Designing a minibinder for an OmpR family response regulator

The surface covered by the binder ran from a short stretch of strand, across an adjoining loop, to the helices beside it. It offered a tyrosine and prolines to pack against, with charged side chains around them. The target was a DNA-binding response regulator of the OmpR family from Conexibacter, possibly just one domain of the protein.

Target sequence: MSSRDARERLRAGGLDVVPAAYTARAGGGVVPLTPREFELLVELMRRPDEVLTREHLYERCWGQPMAPSDRAVDVYVRKLRAKLERAVPDHAFIHTHYRLGYRFSPQPTEPAQSAAREREASEAAVFRQAR

Starting binder, 94 residues: QESAEEKLKRILRAMERELKRFDEQNGGALTEELRREFEDMEPFFERMIELLRQDPNPSSEELESWLAQAEASYEDFMENMELHREESAREAEQ

A model of the two together, with the target as the first chain:
């Protein structure tokens, strides 16, 4: 790889993220993420299909241990998810695993079920769609 | 006229000024939450500024992305601040 090509590039489901350059794009346009949303997206995309705990995400992105009652990860994941759905409406990217954390896995959205499935996925711990 | 570095700095300073104004009006725990949000953003802006100093001619795509993200950060911060003003006003009214 050339030195420019050696930069980490995270591509999945129509997202194109370059962490070192602080760029996030989809469908030829900018996805305007705040710093925390960007860092959460990068951490999630680096470990696709893995369930990352809120504590892990907090420590990686905030650089310190998470207080037990701190809900910052949940707040920022909700904001991040909404921006990704706006940018790429035919995919769901971030899936809630009840009492465990969050998993990045681009999946086509099913029209009538996206909001209800996110709630139920936190309870069921599995988002399953055959492709 | 205004360089991308100058614009990033201006946006960051604008958020800091609004936080100081909020603190003067409200104080307390709501200001501390917003202060943490600002402090979480500040290093991100500083890293973008450093990238511009290392390579003052980034691609137009990179520049567009950085400026859009800085504006999104400002808009999010101001929206959160307005929500906190509304909470503070309701509490004061009993």
């Amino acid at each position: 790889m050339s030195s420019r090509d050696a930069r980490e590039r995270l591509r999945a489901g129509g997202l194109d993220v370059v962490p070192a350059a602080y760029t996030a794009r989809a469908g030829g346009g900018v996805v305007p993420l705040t710093p925390r949303e960007f860092e959460l997206l990068v951490e999630l995309m680096r470990r696709p299909d893995e369930v990352l705990t809120r504590e892990h995400l907090y420590e990686r992105c905030w650089g310190q241990p998470m207080a037990p009652s701190d809900r910052a990860v949940d707040v920022y994941v909700r904001k991040l998810r909404a921006k990704l759905e706006r940018a790429v409406p035919d995919h769901a990217f971030i899936h809630t695993h009840y009492r465990l954390g969050y998993r990045f896995s681009p999946q086509p959205t099913e029209p009538a079920q996206s909001a209800a499935r996110e709630r139920e996925a936190s309870e069921a711990a599995v988002f399953r769609q055959a492709r | 006229q205004e360089s991308a570095e100058e614009k990033l700095k201006r946006i960051l300073r604008a958020m800091e000024r609004e936080l100081k104004r909020f603190d003067e009006q409200n104080g307390g725990a709501l200001t501390e939450e917003l202060r943490r949000e600002f402090e979480d953003m500040e290093p991100f802006f500083e890293r973008m500024i450093e990238l511009l100093r290392q390579d003052p001619n980034p691609s137009s795509e990179e520049l567009e992305s950085w400026l859009a993200q800085a504006e999104a950060s400002y808009e999010d911060f101001m929206e959160n601040m307005e929500l906190h003003r509304e909470e503070s006003a309701r509490e004061a009214e009993q």

The binder's second helix lay against the target's Tyr22, Pro35 and Arg36, while its third crossed the strand at Thr23 and Arg25 and the loop from Val30 to Thr34. All structures and binding changes here were computed by modelling each variant, and none was measured. Each mutant was built on and compared with the reference, the best design up to that point.

1. Phe44Val with Ser65Ala was predicted to bind far more weakly than the starting design. In the second helix, valine still touched the target's Tyr22 and Pro35, and in the third, alanine kept serine's contacts with the target's Thr23 and Val30. The binder's Met48 gained packing on Tyr22, while its Gln69 left the target's Pro32. Valine probably filled the ring's space poorly, but the two substitutions could not be judged separately.

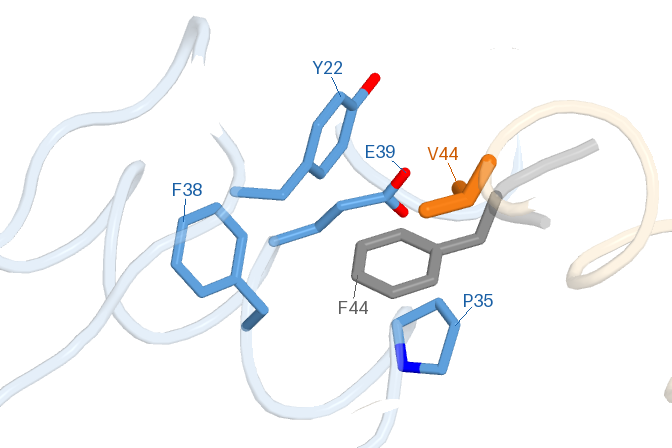
Phe44Val near the target's Tyr22, Pro35, Phe38 and Glu39, with the old side chain gray, the new one orange and target residues blue. These views use one predicted model apiece and draw its polar contacts as dashes; some don't hold up in repeat predictions, and the text doesn't count them.

2. Met41Ile left predicted binding about the same. Methionine in the second helix had packed on the target's Pro35, which the shorter, branched isoleucine hardly reached. That contact seemed to contribute little, and the reference was unchanged.

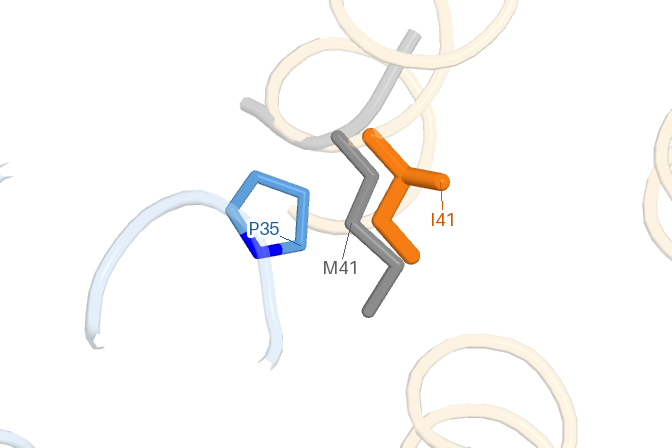
Met41Ile beside the target's Pro35.

3. Phe44Ile was predicted to bind worse and was dropped. Isoleucine met the same target residues, Tyr22 and Pro35, while contact with the target's Pro32 passed from the binder's Gln69 to its Ala68. As a lone substitution, it suggested that hydrophobicity was not enough at position 44: a flat ring may fit against tyrosine and proline better than a branched chain does.

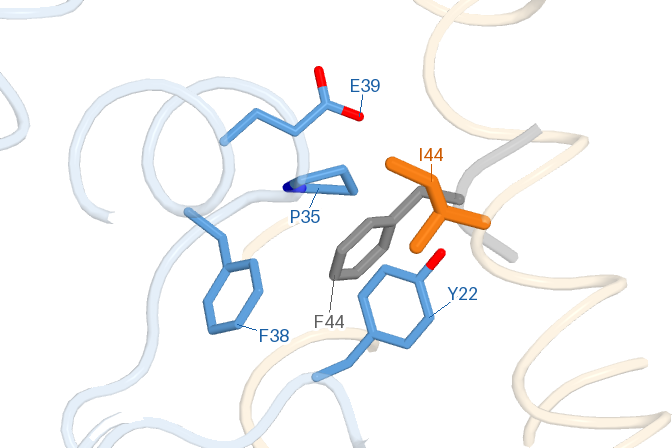
Phe44Ile with the target's Tyr22, Pro35, Phe38 and Glu39.

4. With Gln69Trp, the binder was predicted to bind more weakly. Glutamine in the third helix had hydrogen-bonded to the backbone of the target's Tyr22 and packed on Pro32. Tryptophan instead bonded to the backbone of Leu33 and packed on Tyr22, Leu33, Pro35 and Phe38. The broader contact did not explain the loss, although so large and rigid a ring may have been awkward to accommodate. Glutamine stayed.

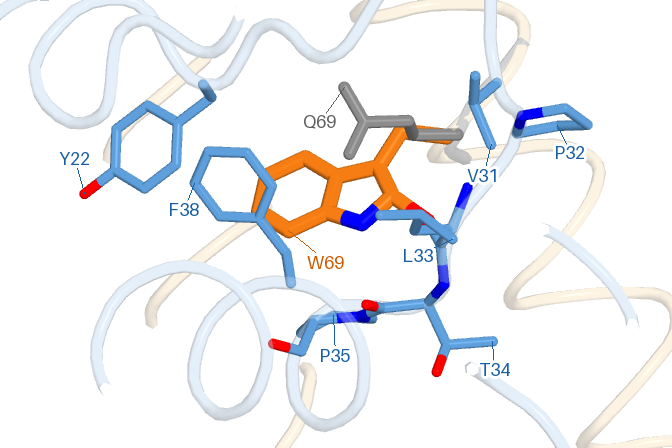
Gln69Trp among the target's Tyr22, Pro32, Leu33, Pro35 and Phe38.

5. Asp40Phe was predicted to bind better and became the reference. Aspartate in the second helix had formed a salt bridge with the target's Arg36, whereas phenylalanine packed on Pro35, Arg36 and Glu39. The binder's Glu37 took over the salt bridge, and its Phe44 also reached Glu39. Long charged side chains have nonpolar stems, so the ring plausibly added buried surface while a neighbour preserved the charge pairing.

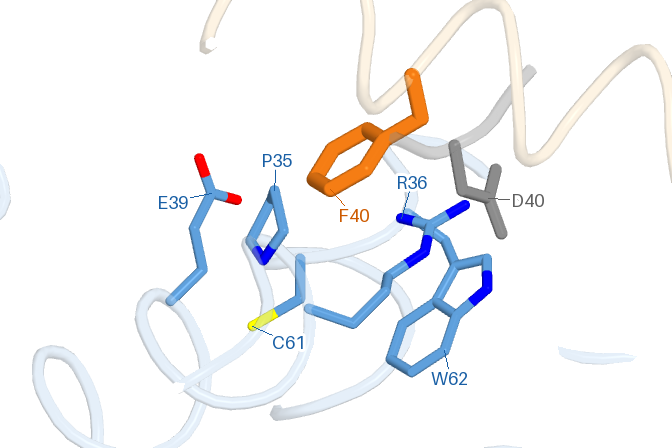
Asp40Phe with the target's Pro35, Arg36, Glu39, Cys61 and Trp62.

6. The pair Phe44Met and Glu61Asp was predicted to bind worse and was not kept. Methionine held on to the target's Tyr22 and Pro35 but lost Glu39. In the third helix, aspartate retained glutamate's packing on the target's Arg25 and added a salt bridge to it. Losing the ring was the likelier cause, given mutant 3, though neither substitution was tested alone.

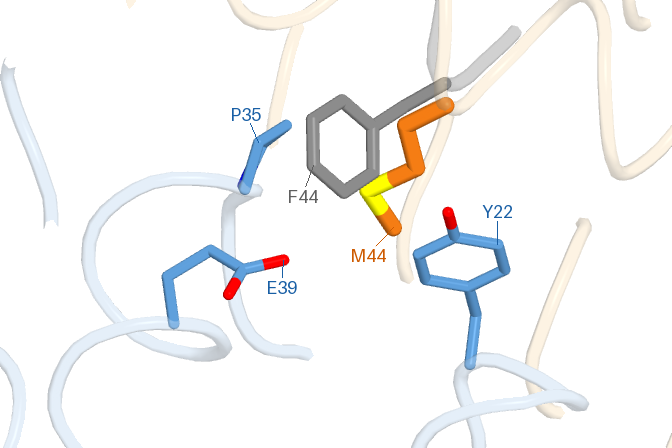
Phe44Met near the target's Tyr22, Pro35 and Glu39.

7. Met48Asn made no clear difference to predicted binding. This second-helix methionine had only grazed the target's Tyr22, and asparagine made no lasting contact. Elsewhere, gains by the binder's Ala68 and Gln69 came with losses by its Glu37, Phe44 and Arg47. Position 48 appeared peripheral, and methionine remained.

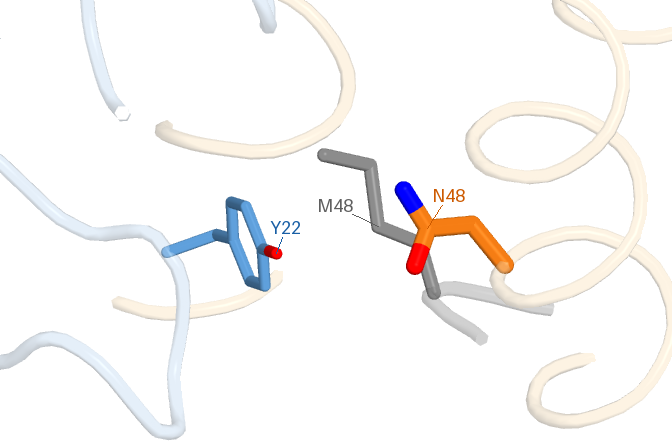
Met48Asn beside the target's Tyr22.

8. Gln69Ser was predicted to bind more tightly, making it the new reference. Serine gave up glutamine's contacts with the target's Tyr22 and Pro32 and hydrogen-bonded to the backbone of Leu33, while the binder's Ala68 settled on Pro32. Tryptophan had also bonded to that backbone, so the bond alone could not account for the gain. A less bulky residue may have let the third helix sit more comfortably on the loop.

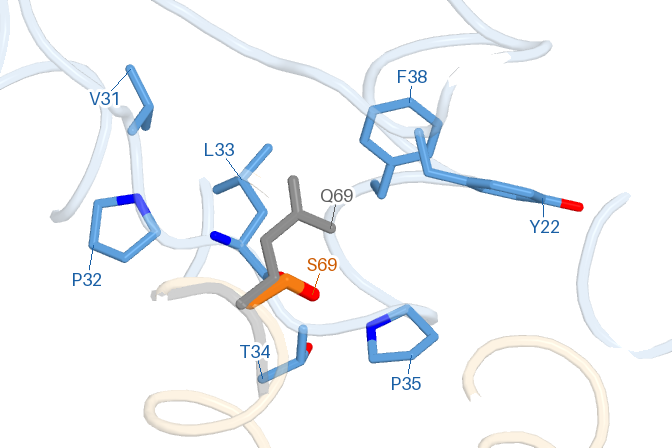
Gln69Ser with the target's Tyr22, Pro32, Leu33, Pro35 and Phe38.

9. Phe40Trp was predicted to bind worse, so phenylalanine stayed. Both rings packed on the target's Pro35, Arg36 and Glu39, leaving no obvious explanation in the contacts. Perhaps phenylalanine already filled the available space, and the larger ring fitted less well.

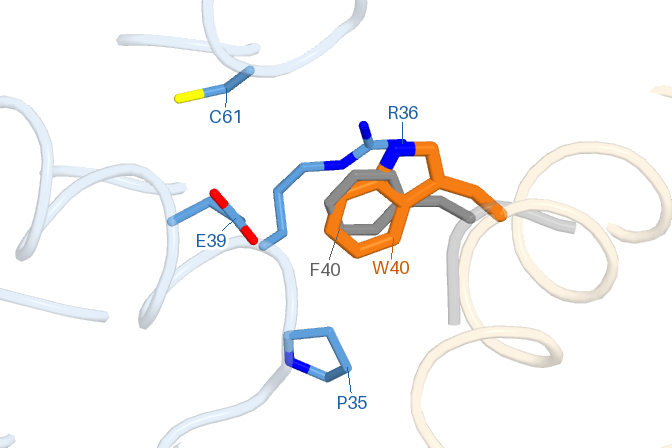
Phe40Trp against the target's Pro35, Arg36, Glu39 and Cys61.

10. For Glu61Met with Ala72Thr, both in the third helix, predicted binding was essentially unchanged. Methionine packed on the target's Arg25 as glutamate had. Threonine extended alanine's contact with the target's Pro32 to Leu33 and Thr34 and hydrogen-bonded to Lys83. However, the binder's Asp55 and Glu64 lost their salt bridges to the target's Arg4 and Arg25, respectively. Gains and losses may have cancelled, and neither substitution was kept.

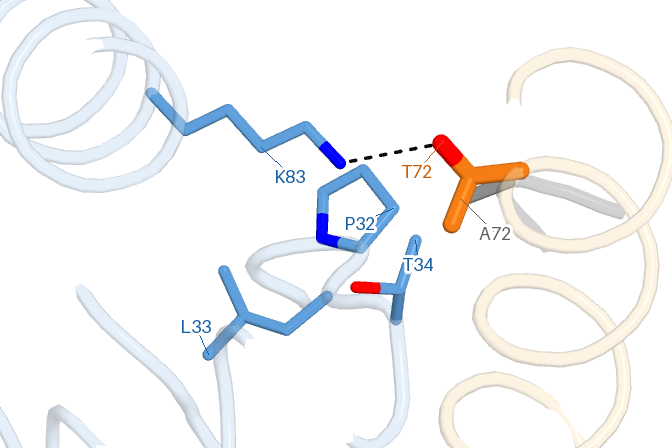
Ala72Thr with the target's Pro32, Leu33, Thr34 and Lys83.

11. Ala72Val was predicted to bind about as well as the reference. Valine kept the contact with the target's Pro32 and added Leu33. There seemed to be room for a small branched side chain over this loop but little reward for it, and alanine was retained.

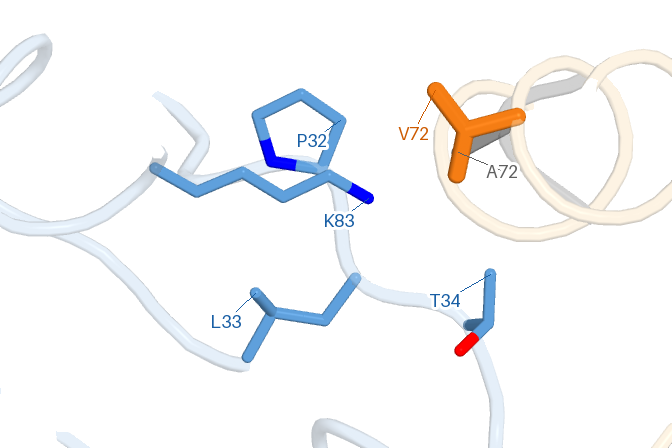
Ala72Val near the target's Pro32, Leu33, Thr34 and Lys83.

12. Glu37Trp was predicted to bind much more weakly and was rejected. In the reference, this second-helix glutamate hydrogen-bonded to the target's Tyr76, and in an earlier model it had paired with the target's Arg36. Tryptophan merely brushed both. An unfavorable approach between the binder's Asp76 and the target's own Glu37 disappeared, evidently without compensating. The site probably needed a polar, preferably acidic, partner.

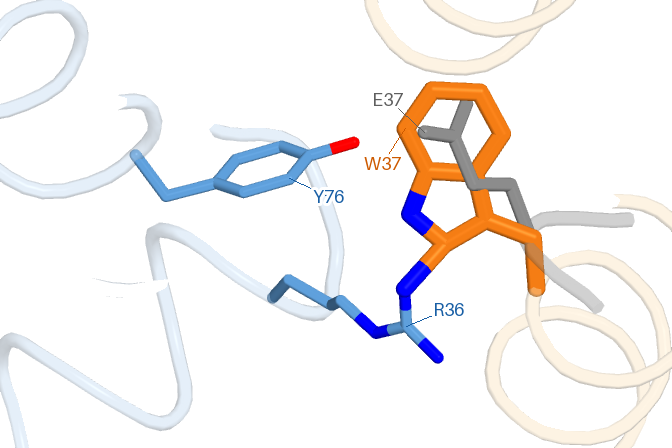
Glu37Trp beside the target's Arg36 and Tyr76.

13. Together, Arg47Gly and Ser69Met were predicted to bind better, and both entered the reference. Glycine in the second helix all but lost arginine's packing on the target's Tyr22, which the binder's Leu51 now contacted. Methionine traded serine's hydrogen bond to the target's Leu33 backbone for packing on Pro35 and Phe38. Being slender and flexible, it may have reached this nonpolar patch more easily than tryptophan had. The credit could not be divided between the two substitutions.

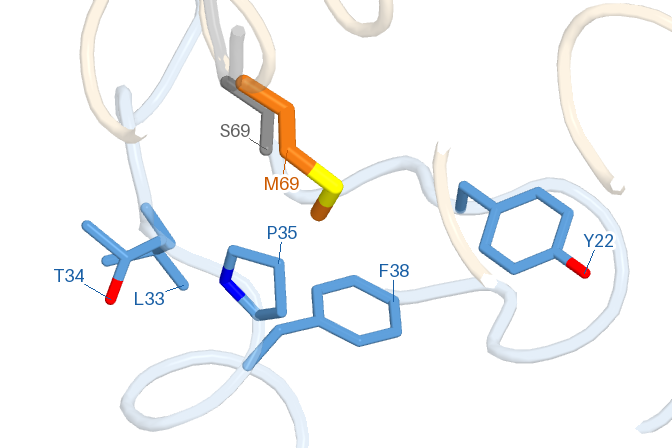
Ser69Met among the target's Tyr22, Leu33, Thr34, Pro35 and Phe38.

14. Asp76Asn had little effect on predicted binding and was not adopted. This third-helix position still packed on the target's Thr34, and its salt bridge to the target's Lys79 became a hydrogen bond. A neutral polar partner for the lysine apparently served about as well as a charged one.

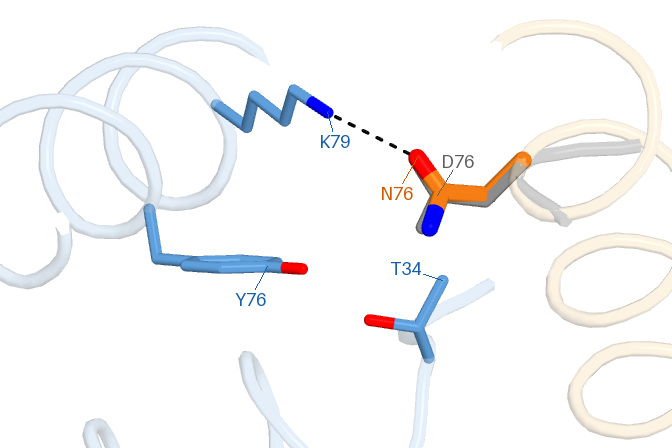
Asp76Asn with the target's Thr34, Tyr76 and Lys79.

15. The Asn80Arg mutant was predicted to bind much as the reference did. Asparagine, farther along the third helix, had scarcely touched the target's Tyr76 and Lys79, whereas arginine reached Tyr76 with a hydrogen bond. Such a bond at the rim competes with water, which may be why it added little. Asparagine stayed.

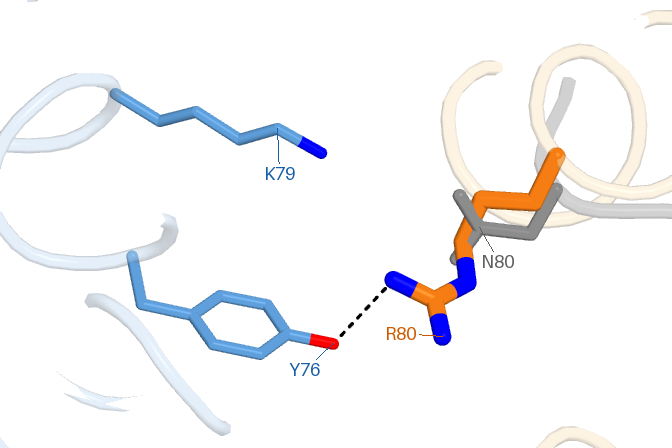
Asn80Arg near the target's Tyr76 and Lys79.

16. Glu64Leu with Ala68Leu brought no appreciable change in predicted binding, and the pair was set aside. In the third helix, Leu64 kept the packing on the target's Val30 but lost the salt bridge to Arg25, which the binder's Glu61 took up. Leu68 touched the target's Val30 and Pro32, just as alanine had. The extra nonpolar bulk found no new partners, and the neighbouring glutamate may have covered for the lost charge.

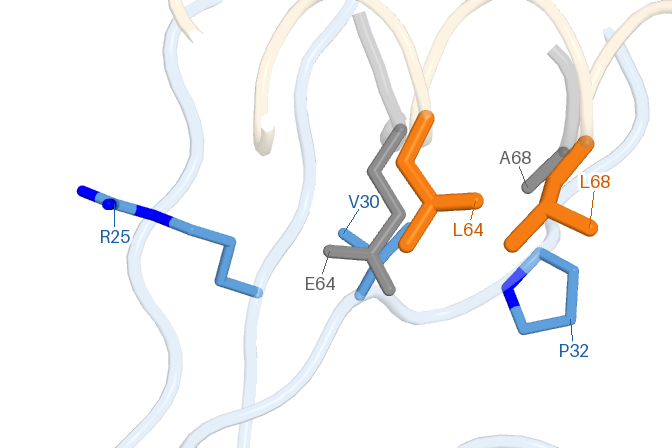
Glu64Leu and Ala68Leu with the target's Arg25, Val30 and Pro32.

17. Phe44His with Ala72Val was predicted to bind about equally well, leaving the reference in place. Histidine preserved the packing on the target's Tyr22, Pro35 and Glu39 and added a hydrogen bond to Glu39. Valine packed on the target's Pro32, Leu33 and Thr34, which alanine had only skimmed. Since Ala72Val alone had been neutral on an earlier reference, histidine probably stood in for phenylalanine, supporting the idea that ring shape mattered at position 44.

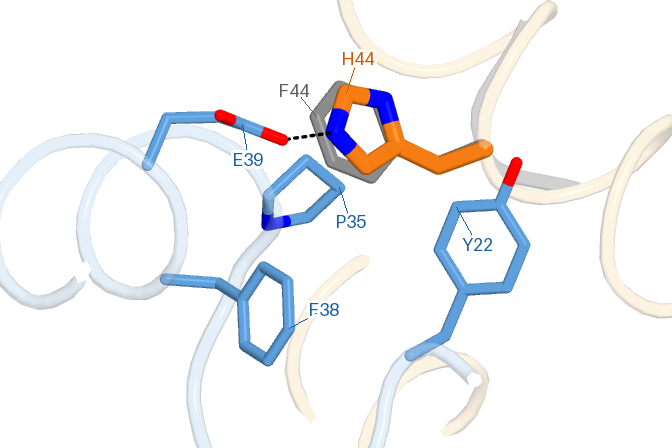
Phe44His with the target's Tyr22, Pro35, Phe38 and Glu39.

The best design overall was mutant 13, which differed from the start by Asp40Phe, Arg47Gly and Gln69Met, the last reached by way of serine. It was predicted to bind far better than the starting design, and its interface was modelled with confidence.

Final binder: QESAEEKLKRILRAMERELKRFDEQNGGALTEELRREFEFMEPFFEGMIELLRQDPNPSSEELESWLAMAEASYEDFMENMELHREESAREAEQ

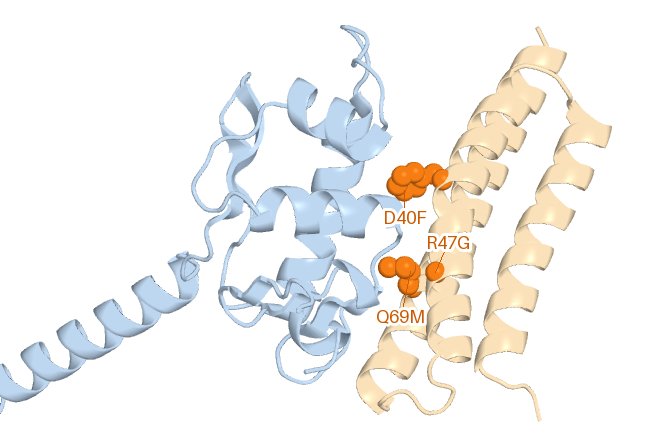
The final complex, with the target pale blue, the binder pale orange and side chains that differ from the start as orange spheres.

The predictions favored a binder that covered the target's Tyr22, Pro35 and Phe38 with well-fitted side chains. Binder position 44 did best with a flat ring, phenylalanine or probably histidine, and position 40 with phenylalanine, lying across the target's Pro35, Arg36 and Glu39. At position 69, serine was preferred to glutamine, and methionine did better still when accompanied by glycine at 47. The binder's Trp66, never varied, packed on the target's Tyr22 and hydrogen-bonded to the backbone of Ala21.

Around this core, the predictions favored keeping the binder's Glu37 near the target's Arg36 and Tyr76. Acidic residues also faced the target's Arg4, Arg25 and Lys79, although these pairings seemed less critical. Binder positions 41, 48, 64, 68, 72, 76 and 80 tolerated the substitutions tried without clear gain. The choices to avoid were aliphatic side chains at 44 and tryptophan at 37, 40 or 69: on this surface, more bulk or more contacts did not by themselves bring tighter predicted binding.